# Shaping a minibinder against a DinB-like protein

The target is a DinB-like domain-containing protein, possibly a single domain of it. Its binding site combines a helical surface, bearing histidines and nonpolar side chains, with neighbouring strands and loops.

Target sequence: MESVFKTWKTSRNLYLAYFDKYTLVQLNKIPDGFSNNLIWNIGHVIVAQQALIYKLSDLQGYISGELFERYKSGTKPTEQTSENEVNELKDLLISLIEKTETDFNNEKFVTFNEKVTGTGFHLKTLKDSFEFNNYHEGLHLGLMMNIQKFV

Starting minibinder, 66 residues: MSVLEENEFKSEEEIFFHFAFTLESPEASEEQKKYAVEQIQRMKEEGFDLESLRYQFEGFKKNVLN

The predicted pose of the binder on its target:
């Protein structure tokens, strides 16, 4: 598990750099031919991690229901993400690592609800969910690398 | 059950890219490629914007993987 957390921390720092590099306007821009933006992808990996680790473990996570509904699978930006919400997402990128690692070290994860995705990932254990989360964050970073060419 | 419900935790881009890469993979079996075609067709039937998804896929290959 040490290597999984190390990879995840590196991933989240790569995401964090976007807030320093791009303005609020650029983070919110939906380029022609795209259906979302940089900030949506950041919000999405935040809420997806909470679902993969906490929801599948029958645990209450650390994000609001409103935030989850804005960025969950199948959503698109409906309005501009405010400066306050951008700052909230920025804080969550790192704070959720600390909370999750603390909960893992305190043995809070007792049950896990197995899941099979239609793209061939079989999440049998919590460790599989952590590994999938790293894959998932890598994929969304790649999607953002494409979007950023046009902001 | 919809494509999104079968692929909980994934965006439409992730789902489409997975199957689009399968179709281009020399390592994918004929059965895997057939399944990929079927899933992309389901996405079309469910109202996903395949023009946008294909444009994003080609851009990803050019601008990210290059």
């Amino acid at each position: 598990m040490e290597s999984v957390f190390k990879t995840w921390k590196t991933s989240r720092n790569l995401y964090l750099a976007y807030f320093d590099k791009y303005t609020l306007v650029q983070l919110n821009k939906i380029p022609d031919g795209f259906s979302n933006n940089l900030i949506w992808n950041i919000g999405h990996v935040i809420v997806a991690q909470q679902a993969l680790i906490y929801k599948l473990s029958d645990l209450q996570g650390y994000i609001s229901g409103e935030l989850f509904e804005r960025y969950k699978s199948g959503t698109k930006p409906t309005e501009q993400t405010s400066e306050n919400e951008v700052n909230e997402l920025k804080d969550l990128l790192i704070s959720l690592i600390e909370k999750t690692e603390t909960d893992f070290n305190n043995e809070k994860f007792v049950t896990f609800n197995e899941k099979v995705t239609g793209t061939g990932f079989h999440l049998k254990t919590l460790k599989d969910s952590f590994e999938f989360n790293n894959y998932h964050e890598g994929l969304h970073l790649g999607l953002m690398m494409n979007i950023q060419k046009f902001v | 059950m919809s494509v999104l419900e079968e692929n909980e935790f994934k965006s439409e881009e992730e789902i489409f890219f997975h199957f689009a890469f399968t179709l281009e993979s020399p390592e994918a079996s004929e059965e895997q490629k057939k399944y990929a075609v079927e899933q992309i067709q389901r996405m079309k039937e469910e109202g996903f914007d395949l023009e946008s998804l294909r444009y994003q896929f080609e851009g990803f290959k050019k601008n990210v993987l290059n």

All structures and outcomes here are computed rather than measured, with each effect judged by comparing predicted interfaces. Residues belong to the binder unless identified as the target's.

## 1. N7Y and F60I

Problem: What happens when N7Y, in the loop before helix 1, is paired with F60I in helix 3?

Solution: The variant ranks worse than the start and is dropped. N7 originally hydrogen-bonds to the backbone of target G118 and T119, while F60 rests against target G142. Tyrosine may fit that loop poorly, but the new pose is uncertain and neither replacement can be singled out.

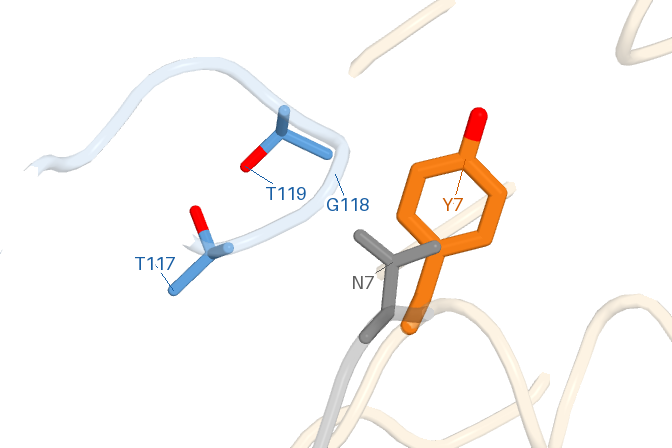
N7Y beside target T117, G118 and T119, with the old side chain gray, the new one orange and target residues blue. In every panel, a dashed line is a polar contact in that particular model; only those that persist from model to model count as bonds in the text.

## 2. F60Y

Problem: Does adding a hydroxyl to the ring, through F60Y, matter?

Solution: It is predicted to be tolerated, with no clear gain, so the start stays. Either ring lies against target G142, where the lack of a side chain probably leaves room for an aromatic group.

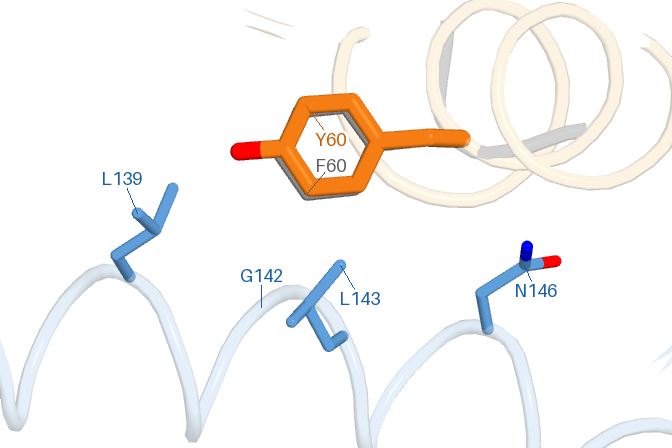
F60Y near target L139, G142, L143 and N146.

## 3. E8D and Y55Q

Problem: How do E8D in the loop and Y55Q in helix 3 fare together?

Solution: They come out behind in the prediction and are discarded. In the start, E8 forms a salt bridge with target K115, and Y55 covers target G33 and F34. A shorter acid or a missing ring could be responsible, but there is no reliable pose to examine.

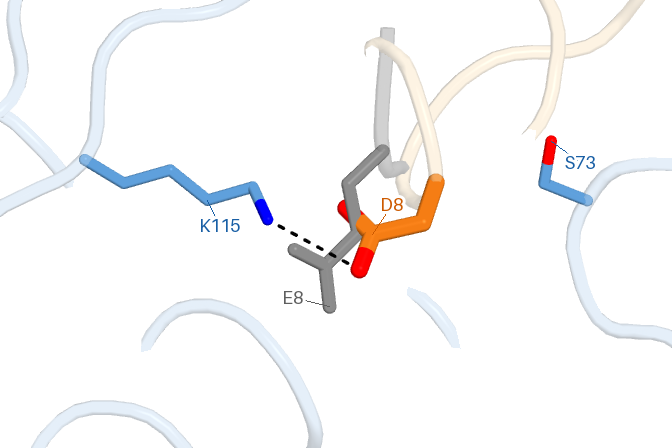
E8D with target S73 and K115.

## 4. G59N

Problem: What does G59N do by adding a side chain to helix 3?

Solution: The ranking hardly moves, and glycine stays. G59 only grazes target N146. The variant cannot be placed with confidence, so the asparagine's contacts are unknown.

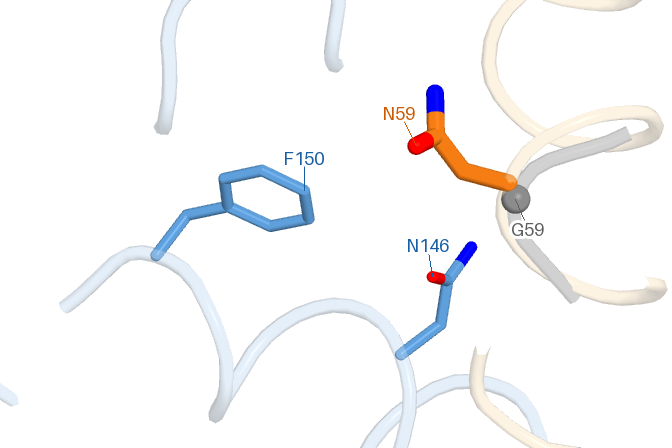
G59N near target N146 and F150.

## 5. E14D

Problem: E14D shortens an acidic side chain in helix 1. What follows?

Solution: This variant ranks better and becomes the best design so far. Like glutamate, aspartate hydrogen-bonds to target H136 and H140 and touches target L139, but it also packs against target H140. The shorter, less flexible acid plausibly seats its carboxylate more snugly against the histidines.

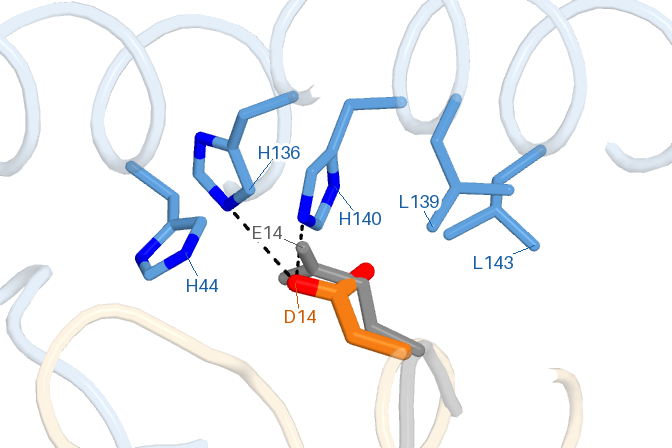
E14D among target H44, H136, L139, H140 and L143.

## 6. Q56Y and G59T

Problem: How does helix 3 respond to Q56Y together with G59T?

Solution: The pair is predicted to be severely damaging and is not kept. Beforehand, Q56 leans on target F34 and its backbone hydrogen-bonds to target N146, which G59 just brushes. Larger side chains may crowd this spot, though the pose is too uncertain to show it or to apportion blame.

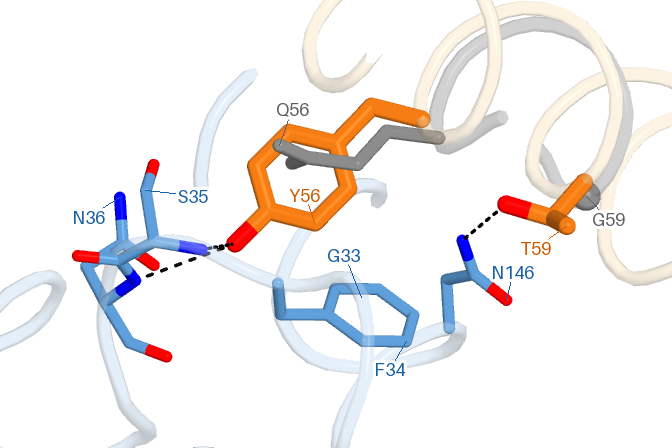
Q56Y and G59T with target G33, F34, S35, N36 and N146.

## 7. K10M

Problem: What comes of K10M, which removes a positive charge from the loop?

Solution: It comes out far ahead in the prediction and joins D14 in the best design so far. Both side chains lie against target T119 and F132, and the backbone hydrogen bond to target S73 persists. Lysine's hydrogen bond to target T119 disappears. Burying a charge is costly, so a similarly slender but nonpolar methionine probably suits this spot well enough to outweigh that loss.

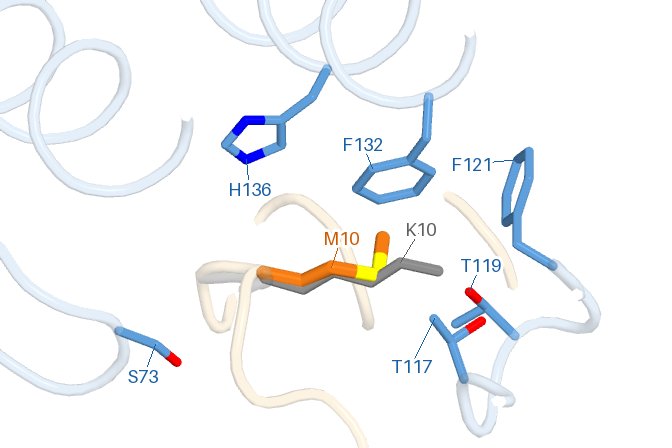
K10M among target S73, T117, T119, F121, F132 and H136.

## 8. N7E

Problem: What if N7E puts another acid in the loop?

Solution: The replacement is predicted to destabilize the complex, so N7 stays. Glutamate keeps the hydrogen bond to the backbone of target G118 and touches target T117, but gives up the bond to target T119. Neighbouring residues find new backbone hydrogen bonds, while L4 leaves target G74, E6 loses its bond to target G118, and E8 loses its salt bridge to target K115. Asparagine's short amide, which can donate as well as accept hydrogen bonds, may hold this loop in position.

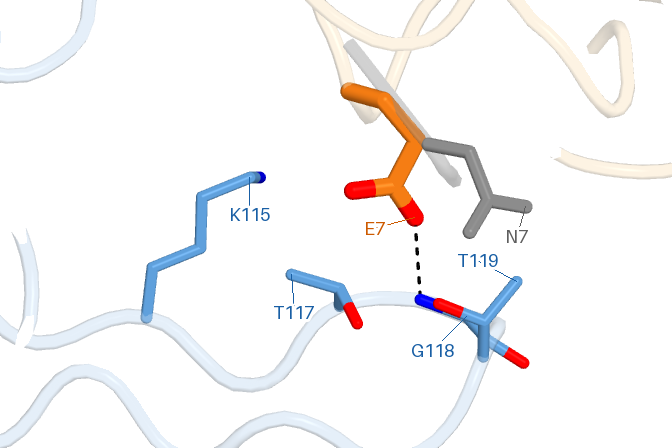
N7E beside target K115, T117, G118 and T119.

## 9. D14E

Problem: With M10 in place, what is the effect of returning to glutamate through D14E?

Solution: The variant ranks far worse, and D14 is retained. Glutamate still reaches target H136 and L139 but loses its hydrogen bond and packing with target H140. Its extra methylene seems to fit the histidine site less well.

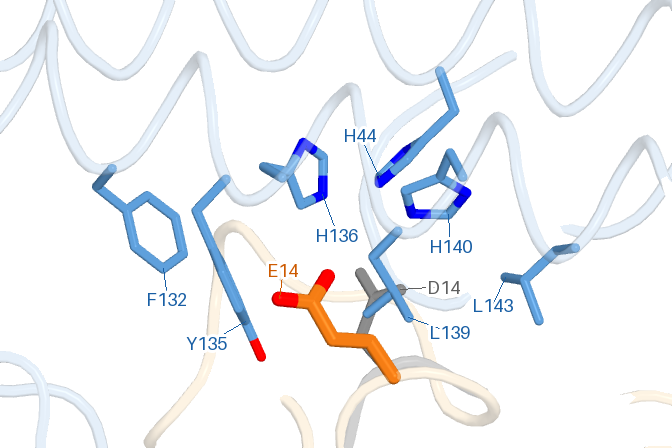
D14E with target H44, F132, Y135, H136, L139, H140 and L143.

## 10. D14E and Y35K

Problem: What happens when D14E is accompanied by Y35K in helix 2?

Solution: The pair falls far behind in the prediction and is set aside. Here E14 keeps aspartate's contacts, and either residue at position 35 merely skims target G118, so the contacts do not explain the drop. Variant 9 suggests that D14E could be enough, leaving the effect of Y35K unknown.

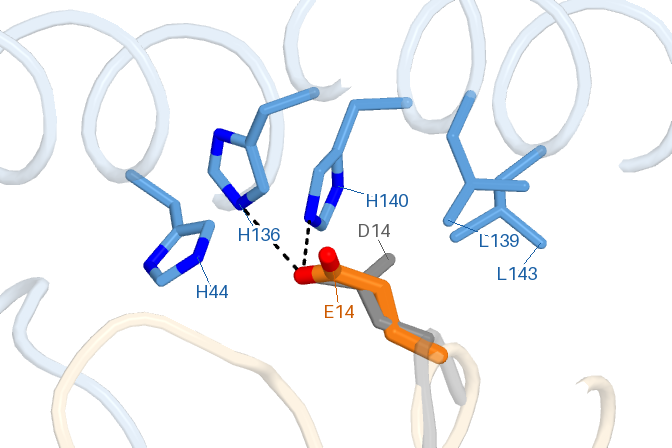
D14E near target H44, H136, L139, H140 and L143.

## 11. F9I

Problem: F9I exchanges a ring in the loop for a branched side chain. How does it rank?

Solution: It ranks worse, so F9 remains. Phenylalanine nestles against target A51, L52, L56 and K115, of which isoleucine reaches only L52 and K115. Its backbone hydrogen bond moves from target H136 to target H44, and E6, N7 and F19 lose contacts with target G118 or T119. The larger ring probably fills this nonpolar patch and steadies the surrounding loop.

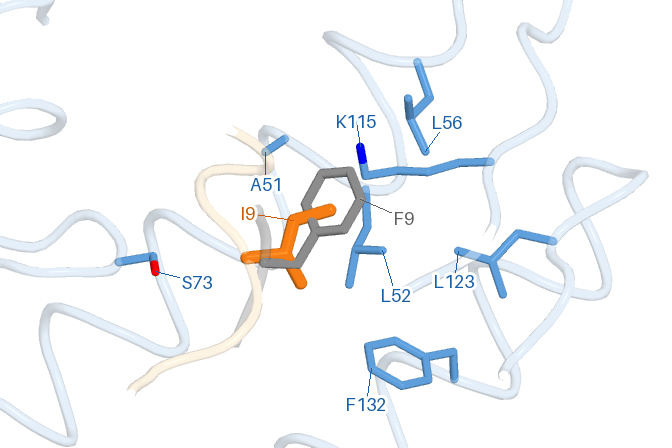
F9I among target A51, L52, L56, S73, K115, L123 and F132.

## 12. F60Y

Problem: How does F60Y behave now that M10 and D14 are present?

Solution: It comes out about level again and is not adopted. Phenylalanine contacts target G142 and L143, while tyrosine keeps only the former. The hydroxyl shows no hydrogen bond to the target.

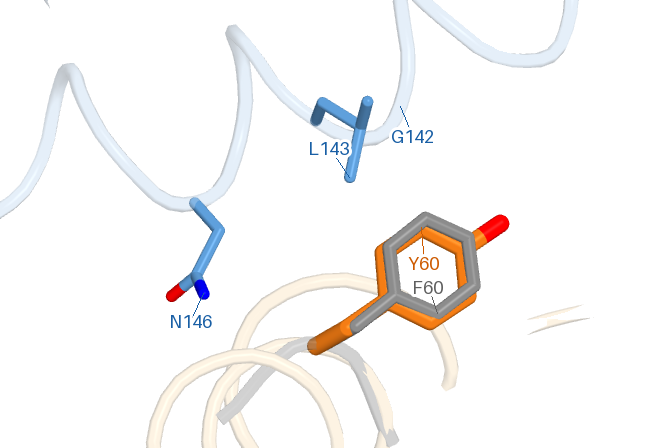
F60Y beside target G142, L143 and N146.

## 13. D14E and S52Y

Problem: What results from combining D14E with S52Y in helix 3?

Solution: Together they are predicted to destabilize the complex greatly, and neither is kept. In the best design so far, D14 engages the target histidines, and S52 hydrogen-bonds to target S35 and the backbone of target G33. The variant has no dependable pose. Since D14E alone is already very costly, this says little about S52Y.

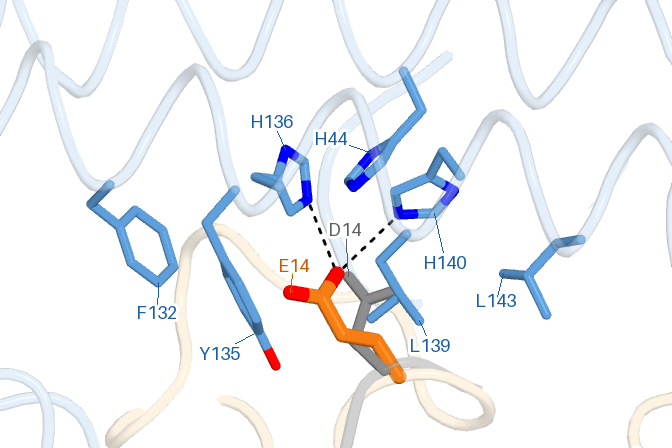
D14E amid target H44, F132, Y135, H136, L139, H140 and L143.

## 14. G59N and F60Y

Problem: What do the neighbouring replacements G59N and F60Y do together?

Solution: The combination is predicted to be advantageous, and both enter the best design so far. N59 rests against target F150, which glycine does not reach, and Y60 meets target G142 and N146 in place of G142 and L143. Elsewhere, E13 gains a hydrogen bond to target S35, while H18 loses one to the backbone of target T119. Each replacement alone makes little difference in earlier variants, so they may cooperate in seating helix 3, although that G59N result comes from the starting design.

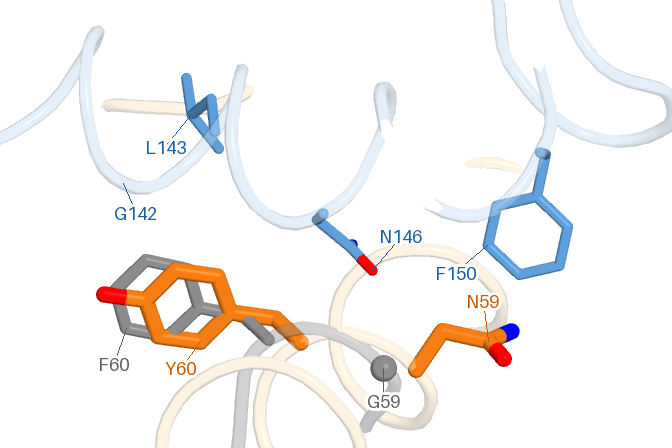
G59N and F60Y with target G142, L143, N146 and F150.

## 15. D14E

Problem: Where does D14E rank once helix 3 carries N59 and Y60?

Solution: It ranks far worse, and aspartate stays. Position 14 keeps the same partners, but E13 loses its hydrogen bond to target S35, N63 loses its bond to target N146, and F19 leaves target T119. N7 gains packing with target G118, and E8 a backbone bond to target S73. Accommodating the longer acid may shift the rest of the binder, though no one lost contact explains every glutamate variant.

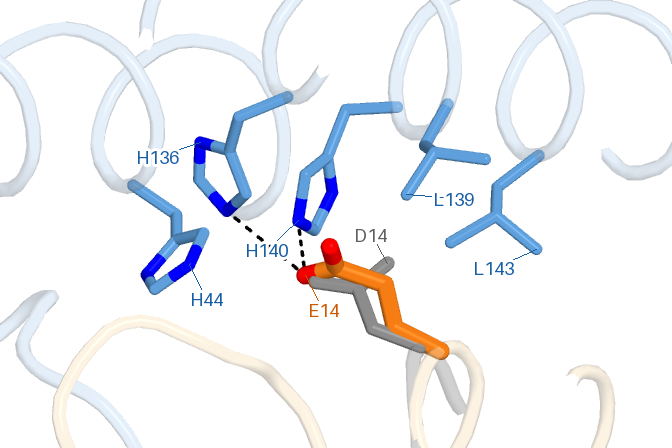
D14E facing target H44, H136, L139, H140 and L143.

## 16. Y60F

Problem: What happens if Y60F removes the hydroxyl while N59 remains?

Solution: This is predicted to be damaging, so Y60 is kept. Phenylalanine still contacts target G142 and N146. Target S35 trades its hydrogen bond with E13 for one with S52, and N7 gains packing with target G118. The comparison suggests that tyrosine contributes when N59 is present, but the local contacts do not reveal why.

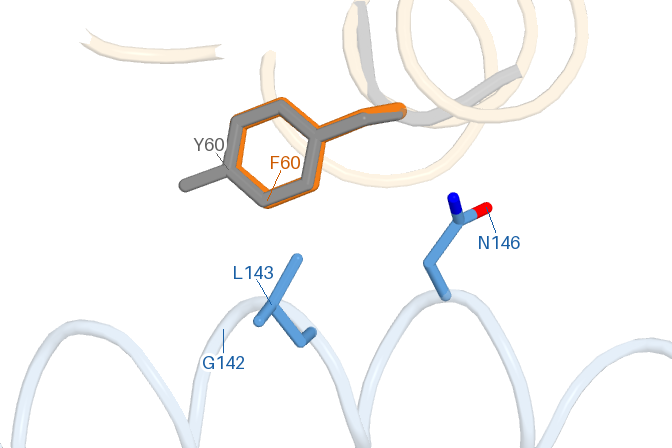
Y60F near target G142, L143 and N146.

## 17. V37I

Problem: Does V37I, a small enlargement in helix 2, alter the ranking?

Solution: The ranking is essentially unchanged, and valine stays. Neither side chain makes lasting contact with the target, which probably explains the indifference. F19 loses its contact with target T119 at no evident cost.

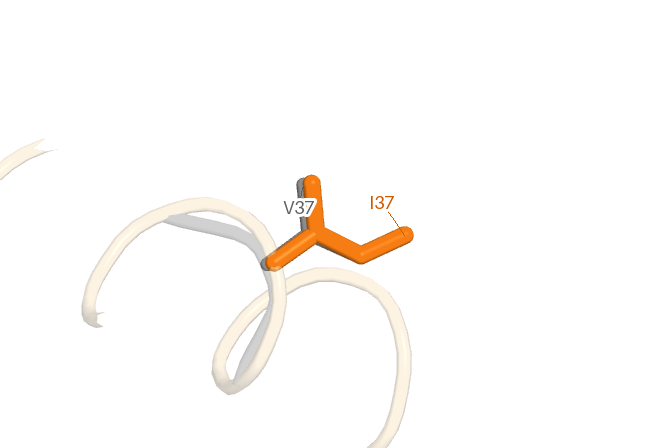
V37I, with no target residue close enough to be drawn.

## 18. N59H

Problem: How does N59H, which exchanges an amide for a ring in helix 3, compare?

Solution: Histidine is predicted to be tolerated without coming out ahead, so N59 remains. Either residue lies against target F150, suggesting that this contact does not specifically require an amide. The hydrogen bond to target S35 again passes from E13 to S52, so that exchange alone is unlikely to explain variant 16.

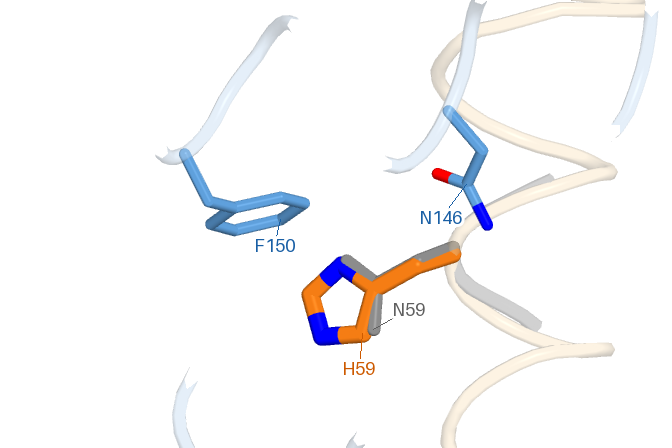
N59H beside target N146 and F150.

## What this target wants from a binder

The best design overall is variant 14, which carries K10M, E14D, G59N and F60Y. It ranks far better than the start, and its interface is predicted with confidence.

Final sequence: MSVLEENEFMSEEDIFFHFAFTLESPEASEEQKKYAVEQIQRMKEEGFDLESLRYQFENYKKNVLN

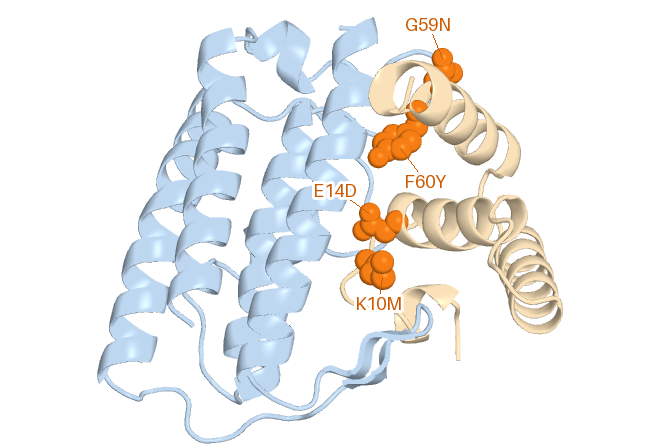
The whole final complex, with the target pale blue, the binder pale orange and the side chains that differ from the start as orange spheres.

The predictions most strongly favor a short acid, D14, against target H136 and H140, and an uncharged, flexible M10 against target T119 and F132. In the loop, they also favor aromatic F9 on target A51, L52 and L56, and the small amide of N7 along the backbone of target G118 and T119.

In helix 3, they favor Y60 over target G142 and N146, together with asparagine or histidine at position 59 against target F150. The E8 salt bridge and the contacts of S52, Y55 and Q56 around target G33 and F34 seem worth preserving, although the evidence comes only from paired replacements.

Above all, the predictions argue against glutamate at position 14, even where its contacts look intact. They also disfavor lysine at 10, isoleucine at 9, glutamate at 7, and the combination of Q56Y with G59T.